The target is a bacterial anti-sigma factor antagonist.

Target sequence: MIRIEHRTLGDVHILDIEGRITIGEGTLHFREAVHRVIQQGGRNVLLNLAGVTHMDSSGIGELVSAYTAVGNRGGRLKLLHVPPRVREVLTITKLATVFEAFDDEAAAVESFR

Starting binder sequence: SDKPLDILFQIFLDALDEDDKEAKEILREVFEEYEESESKEEFIEYVEDKLDKLKKEEKDDKTEFVIGLLQFILVILKSQ

The predicted pose of the binder on its target:
């Protein structure tokens, strides 16, 4: 089960994600939310992961796909409030070497300037 | 697994449904080349050539997904 809310602060599109980014409903809704931001012309994407309880291999794959999809449009995708379990996965998979992560929303939003 | 991206490739293969046989085979083929490669630069060229060919084909959602994964692999390799 996943819930995603979309809000904006200036030019930054923030996705507040709660629940599981896992194969099926989880990854489908996540992909759709990111594509909607891209379709609206959004270039600065911030994923708030504070409420994410689990990511499986499909979730990791979709996170990577979102990064490249935004990048292909000249944008940037960054992470906010990465939970310890998700951070561990990002480290072991080498994603932490590419994804920029923040623990403060204001700092994250400022980083896009 | 002796190479630094082995875990990521395994996760990418697991990310694809068993019903996505063509997409899995593409990724499996790239992974085999990664395992056999002794030159990062030659592997980068291999992946770039593979991406060029994939982008010229008529694509479904799963091929687009694999293209995105391979693009990310290049980001990692070029940042080293």
């Amino acid at each position: 089960m996943i819930r995603i809310e979309h809000r904006t602060l200036g030019d930054v599109h923030i996705l507040d994600i709660e629940g599981r980014i896992t194969i099926g409903e989880g990854t489908l809704h996540f992909r759709e939310a990111v594509h909607r931001v891209i379709q609206q012309g959004g270039r600065n994407v911030l994923l708030n992961l504070a409420g994410v309880t689990h990511m499986d291999s499909s979730g990791i794959g979709e996170l990577v796909s979102a990064y490249t999809a935004v990048g292909n449009r000249g944008g940037r995708l960054k992470l906010l409030h990465v939970p310890p379990r998700v951070r561990e996965v990002l480290t072991i998979t080498k994603l932490a070497t590419v994804f920029e992560a923040f623990d403060d929303e204001a700092a994250a939003v400022e980083s896009f300037r | 697994s002796d190479k630094p991206l082995d875990i990521l490739f395994q996760i990418f293969l697991d990310a694809l449904d068993e019903d996505d046989k063509e997409a899995k085979e593409i990724l499996r083929e790239v992974f085999e080349e990664y395992e056999e490669s002794e030159s990062k630069e030659e592997f980068i060229e291999y992946v770039e050539d593979k991406l060029d060919k994939l982008k010229k084909e008529e694509k479904d959602d799963k091929t687009e997904f694999v293209i995105g994964l391979l693009q990310f692999i290049l980001v990692i390799l070029k940042s080293q």

All structures and binding effects here are computed, not measured, and may be mistaken.

Q: Step 1 makes two substitutions in the starting minibinder. I7L, in helix 1, replaces a residue that grazes target I92. F72V, in helix 4, shrinks one that lies against target V64, Y67, T68, L95, V98 and F99. What happens?

A: The variant is predicted to bind more tightly and becomes the parent, the design on which further steps build. L7 rests on target I92 and T93, while V72 keeps V64, Y67 and V98. Binder L8 gains target T93 and binder I76 gains K94 and V98, although binder I11 loses T93 and Q71 loses its hydrogen bond to target N72. A smaller residue at 72 may let the helices settle differently, but neither substitution can be credited alone.

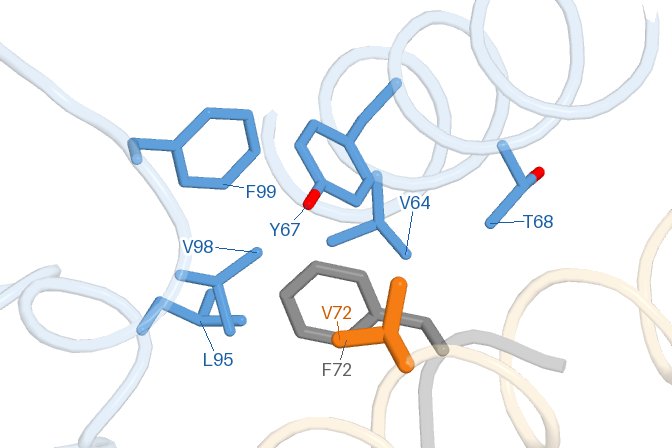
F72V, with the old side chain gray, the new one orange, and target V64, Y67, T68, L95, V98 and F99 blue. Dashes in these pictures mark polar contacts in a single prediction; the text goes by what most predictions agree on, which may be fewer bonds.

Q: Step 2 combines L8F and F65N. Binder L8 sits against target T93 and L95, and F65, in helix 4, covers target G61, E62 and S65. How does the variant fare?

A: Predicted affinity is far lower, and the parent stays. No reliable bound structure emerges. A ring may crowd position 8, or a short polar side chain may leave too much uncovered at 65.

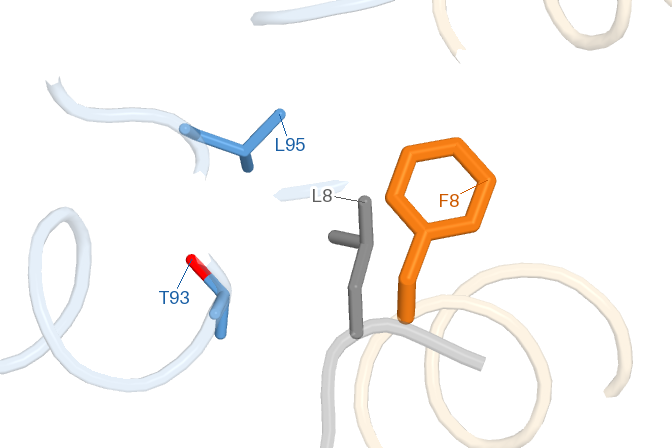
L8F beside target T93 and L95.

Q: Step 3 brings G68T and Q71Y into helix 4. Binder G68 lightly touches target V64 and T68, and Q71 brushes target T68 and N72. What is the effect?

A: This is expected to be a much weaker binder and is set aside. Its placement on the target is uncertain. Both substitutions add bulk, and glycine may be what allows the helix to approach closely.

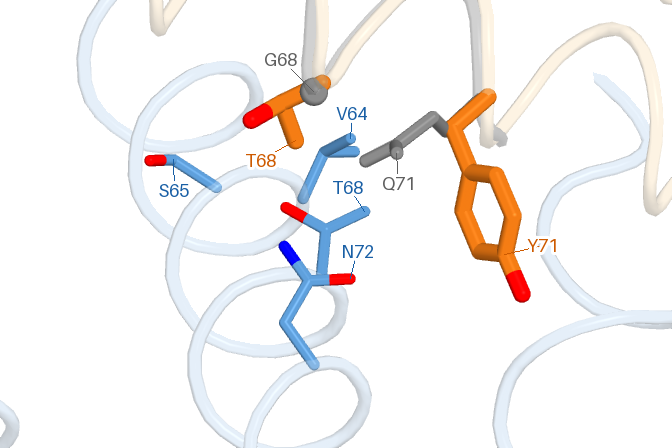
G68T and Q71Y, overlaid on the parent's pose, with target V64, S65, T68 and N72.

Q: Step 4 pairs F65L with I76Q. Binder F65 lies over target G61, E62 and S65, while I76, further along helix 4, meets target K94 and V98. How does binding respond?

A: The variant is predicted to bind far more weakly and is dropped. With no dependable structure, the cause is a guess: leucine offers less surface than the ring, and glutamine puts a polar group near the target's greasy V98.

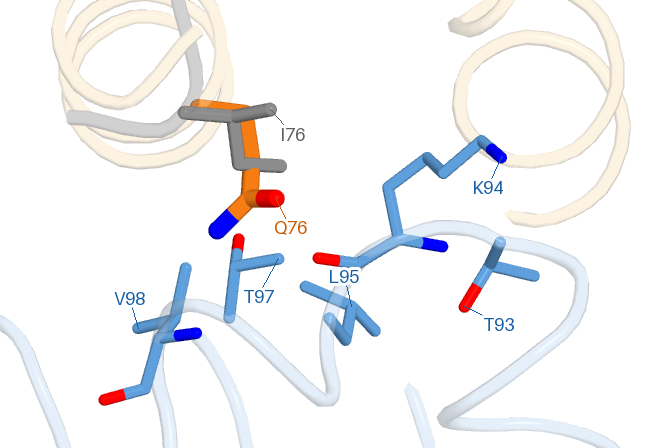
I76Q, overlaid on the parent's pose, with target T93, K94, L95, T97 and V98.

Q: Step 5 tries A15P and V72M. Binder A15, in helix 1, skims target S57, S58 and G61, and V72 nestles against target V64, Y67 and V98. What follows?

A: Predicted affinity falls steeply, so the parent is kept. The modelled complex is too uncertain to read. Proline lacks the backbone NH that a helix uses for hydrogen bonding and may distort helix 1, while methionine may fit less well than compact valine.

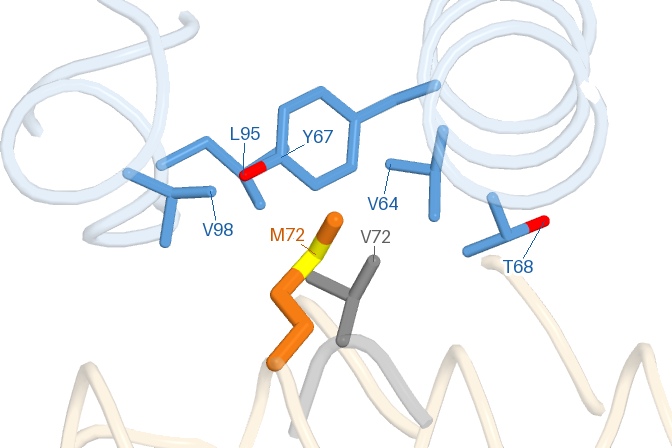
V72M among target V64, Y67, T68, L95 and V98.

Q: Step 6 joins L5I to F65N. Binder L5, in the loop before helix 1, leans on target K94, and F65 spans target G61, E62 and S65. What is the result?

A: A much weaker binder is expected, and neither substitution is kept. I5 has no consistent contact with the target, and N65 only grazes S65. Binder A15 gains target G61, but L7 loses I92 and L8 loses T93. Poorer packing on both helices probably accounts for the drop, though the blame cannot be divided.

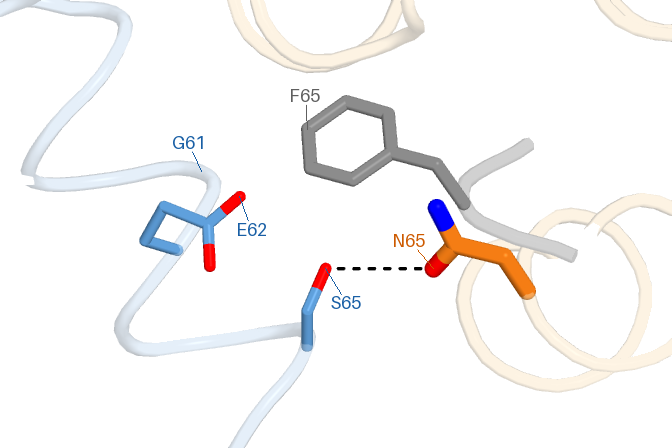
F65N facing target G61, E62 and S65.

Q: Step 7 makes F65R alone, putting a positive charge in place of the ring that covers target G61, E62 and S65. What does that do?

A: Predicted affinity is about the same, and the parent stays. Binder R65 lies near target R31, a like charge, and the ring's packing is gone. The contacts do not explain why this is tolerated. Perhaps arginine's length and flat tip partly stand in for the ring.

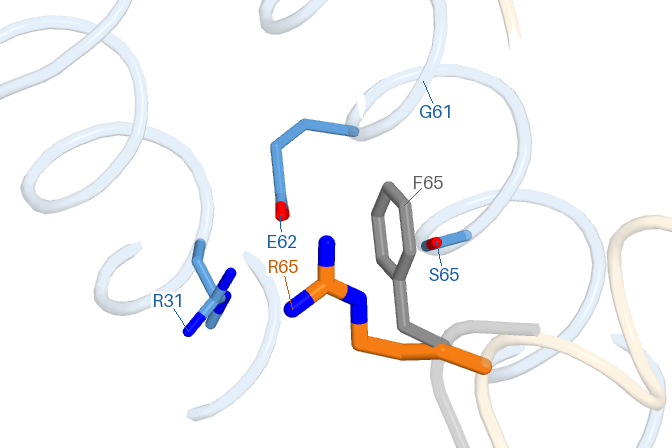
F65R with target R31, G61, E62 and S65.

Q: Step 8 introduces K3P and F12L. Binder K3, in the opening loop, has no regular contact with the target, whereas F12, in helix 1, presses on target V64. How do they fare?

A: The variant is predicted to bind much more weakly and is discarded. P3 also stays clear of the target, and L12 loses V64, merely brushing G61. Binder P4 takes over target K94 from L5. Leucine's shorter reach is a plausible cause, but the shifted loop could also contribute.

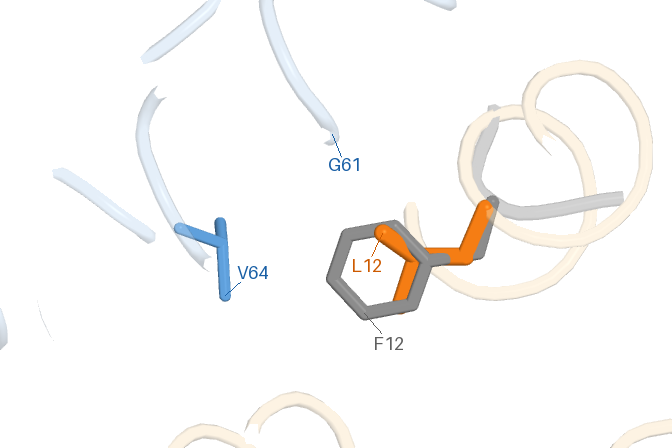
F12L near target G61 and V64.

Q: Step 9 combines L8F with L69G. Binder L8 contacts target T93 and L95, and L69, in helix 4, rests on target V64. What is the outcome?

A: Predicted affinity is far lower, leaving the parent in place. F8 keeps L95 but loses T93, which binder I11 picks up. G69 hardly reaches V64, and binder F65 loses target S65. Glycine probably leaves a gap and may loosen the helix, although the ring at 8 could share responsibility.

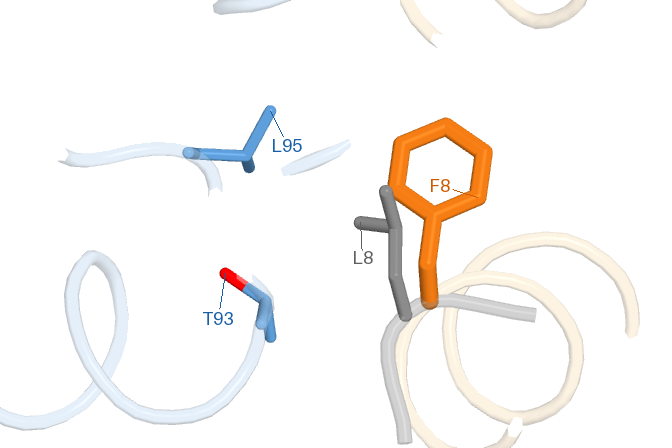
L8F against target T93 and L95.

Q: Step 10 makes only L69K, replacing the binder leucine that lies on target V64. How does it compare with the parent?

A: It is expected to be a far weaker binder and is not carried forward. No trustworthy binding position is found. The likely problem is that lysine brings a charge to a nonpolar patch, where it would give up contact with water for little return.

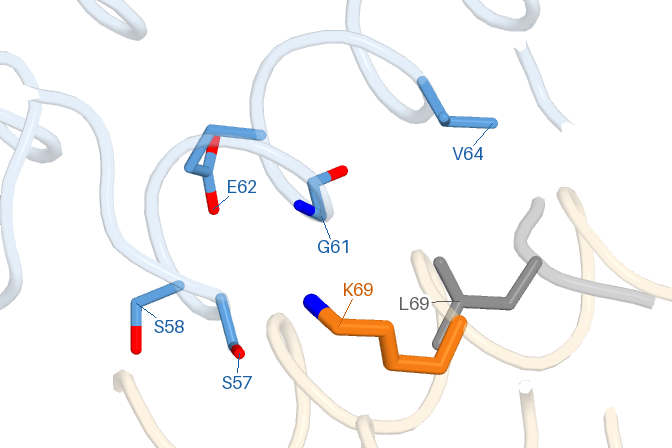
L69K with target S57, S58, G61, E62 and V64.

Q: Step 11 makes F65L by itself, at the binder position over target G61, E62 and S65. What happens to binding?

A: The variant is predicted to bind more weakly, so F65 stays. L65 retains only a light touch on S65. Since arginine is tolerated here and leucine is not, reach or flatness seems to matter more than greasiness. The loss is smaller than in step 4, suggesting that I76Q adds harm there.

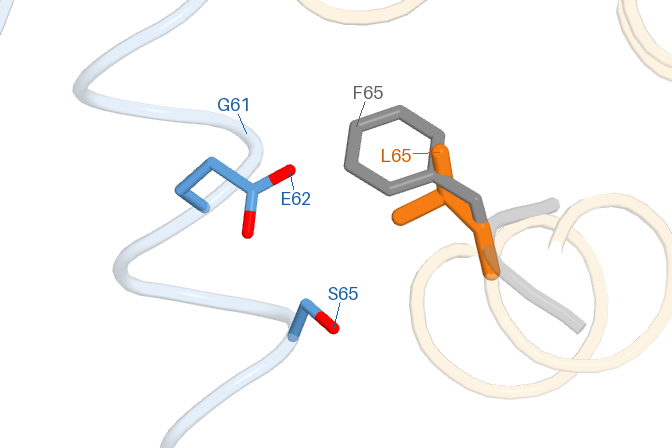
F65L over target G61, E62 and S65.

Q: Step 12 makes the single substitution L8Q, where the binder's leucine meets target T93 and L95. What is the effect?

A: Predicted affinity drops sharply, and L8 is retained. The variant has no reliable placement on the target. Glutamine is close to leucine in size, so polarity is the likely fault: its amide would find no hydrogen-bonding partner in the side chain of target L95.

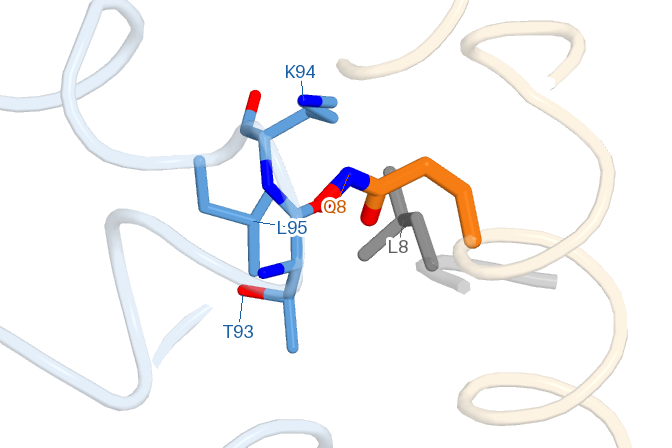
L8Q beside target T93, K94 and L95.

Q: Step 13 makes L69Y, again changing the binder leucine that rests on target V64. How does this one fare?

A: It is expected to be a stronger binder and becomes the new parent. Y69 keeps V64 and extends over target G61, which binder F65 gives up. Glycine has no side chain, so it leaves an open surface on the target helix that a flat ring can cover. That reading fits the poor showing of lysine and of the variant with glycine at 69.

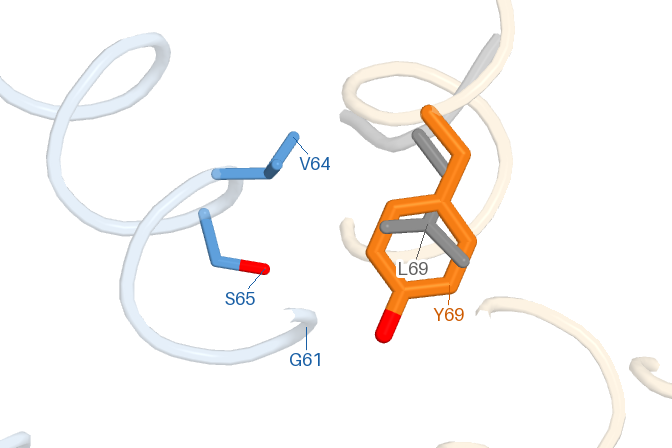
L69Y with target G61, V64 and S65.

Q: Step 14 applies L8P and G68L to the parent carrying Y69. Binder L8 lies against target T93 and L95, and G68 skims target V64 and T68. What results?

A: The variant is predicted to bind far more weakly and is abandoned. Its bound structure is uncertain. Proline may both disturb helix 1 and remove leucine's packing, while leucine at 68 may crowd the target, as threonine may in step 3. Neither effect is isolated.

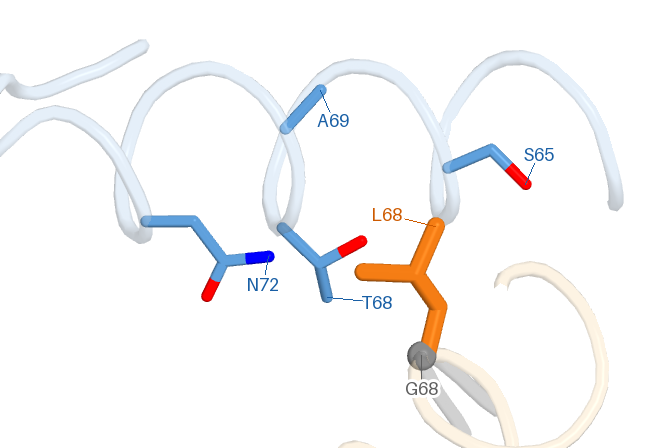
G68L, overlaid on the parent's pose, with target S65, T68, A69 and N72.

Q: Step 15 puts I11Y and D14Q into helix 1. Binder I11 sits on target S57 and I60, and D14 lightly touches target S57 and S58. How does binding respond?

A: Predicted affinity is much lower, and the parent stands. Y11 keeps S57 and reaches V89 and T93 but loses I60, while Q14 just brushes S57. The new contacts evidently do not compensate. Tyrosine may be too large to fit against I60, though losing aspartate's charge could also matter.

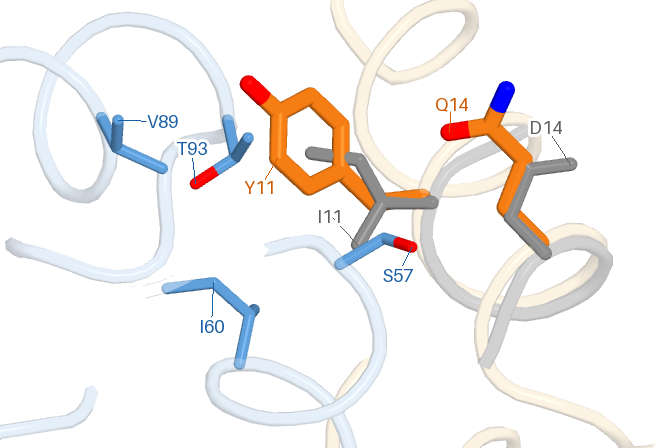
I11Y and D14Q with target S57, I60, V89 and T93.

Q: Step 16 combines F65H and I76V. Binder F65 now lies on target E62 and S65, and I76 contacts target K94 and V98. What is the outcome?

A: The variant is expected to bind about as well as the parent, which is kept. H65 makes light contact with target R31, E62 and S65, and V76 keeps K94 but loses V98. Histidine's flat ring and valine's nonpolar branch may preserve enough of the original character, though opposing effects could also cancel.

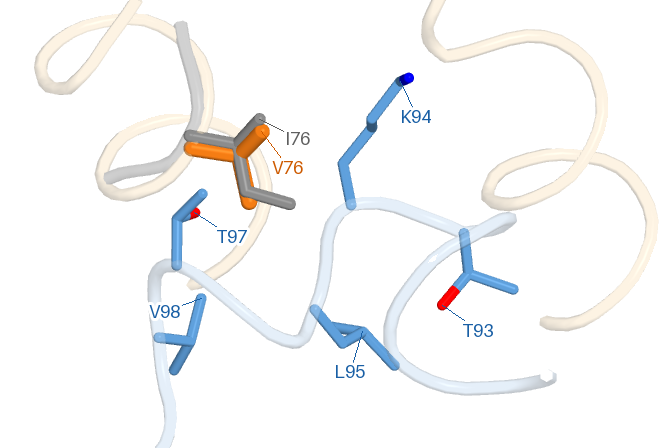
I76V near target T93, K94, L95, T97 and V98.

The best design overall comes from step 13 and carries I7L, L69Y and F72V. It is predicted to bind far more tightly than the starting binder, with a confidently modelled interface.

Final binder sequence: SDKPLDLLFQIFLDALDEDDKEAKEILREVFEEYEESESKEEFIEYVEDKLDKLKKEEKDDKTEFVIGYLQVILVILKSQ

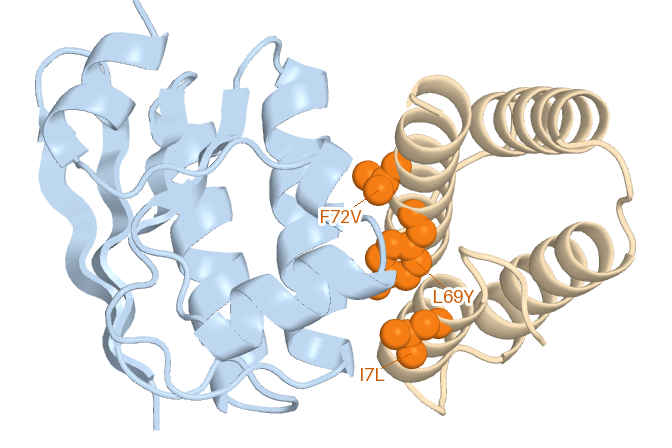
The final complex, with the target pale blue, the binder pale orange and the side chains that differ from the start as orange spheres.

For this target, the predictions favor a largely nonpolar face built from two binder helices. On helix 1, they favor leucines at 7 and 8 against target I92, T93 and L95, isoleucine at 11 against S57 and I60, and phenylalanine at 12 against V64. Just ahead of that helix, binder L5 rests on target K94.

On helix 4, they favor tyrosine at 69 over target G61 and V64, and compact nonpolar residues at 72, 75 and 76 around target V98. Position 65, over target E62 and S65, seems to need a long or flat side chain: phenylalanine and arginine do about equally well, as does histidine alongside I76V.

The clearest things to avoid are glutamine at binder position 8, lysine at 69 and leucine at 65, each of which lowers predicted affinity on its own. Paired substitutions also argue, less certainly, against prolines in helix 1, added bulk at 8, 11, 68 or 72, a smaller residue at 12 or 69, asparagine at 65 and glutamine at 76.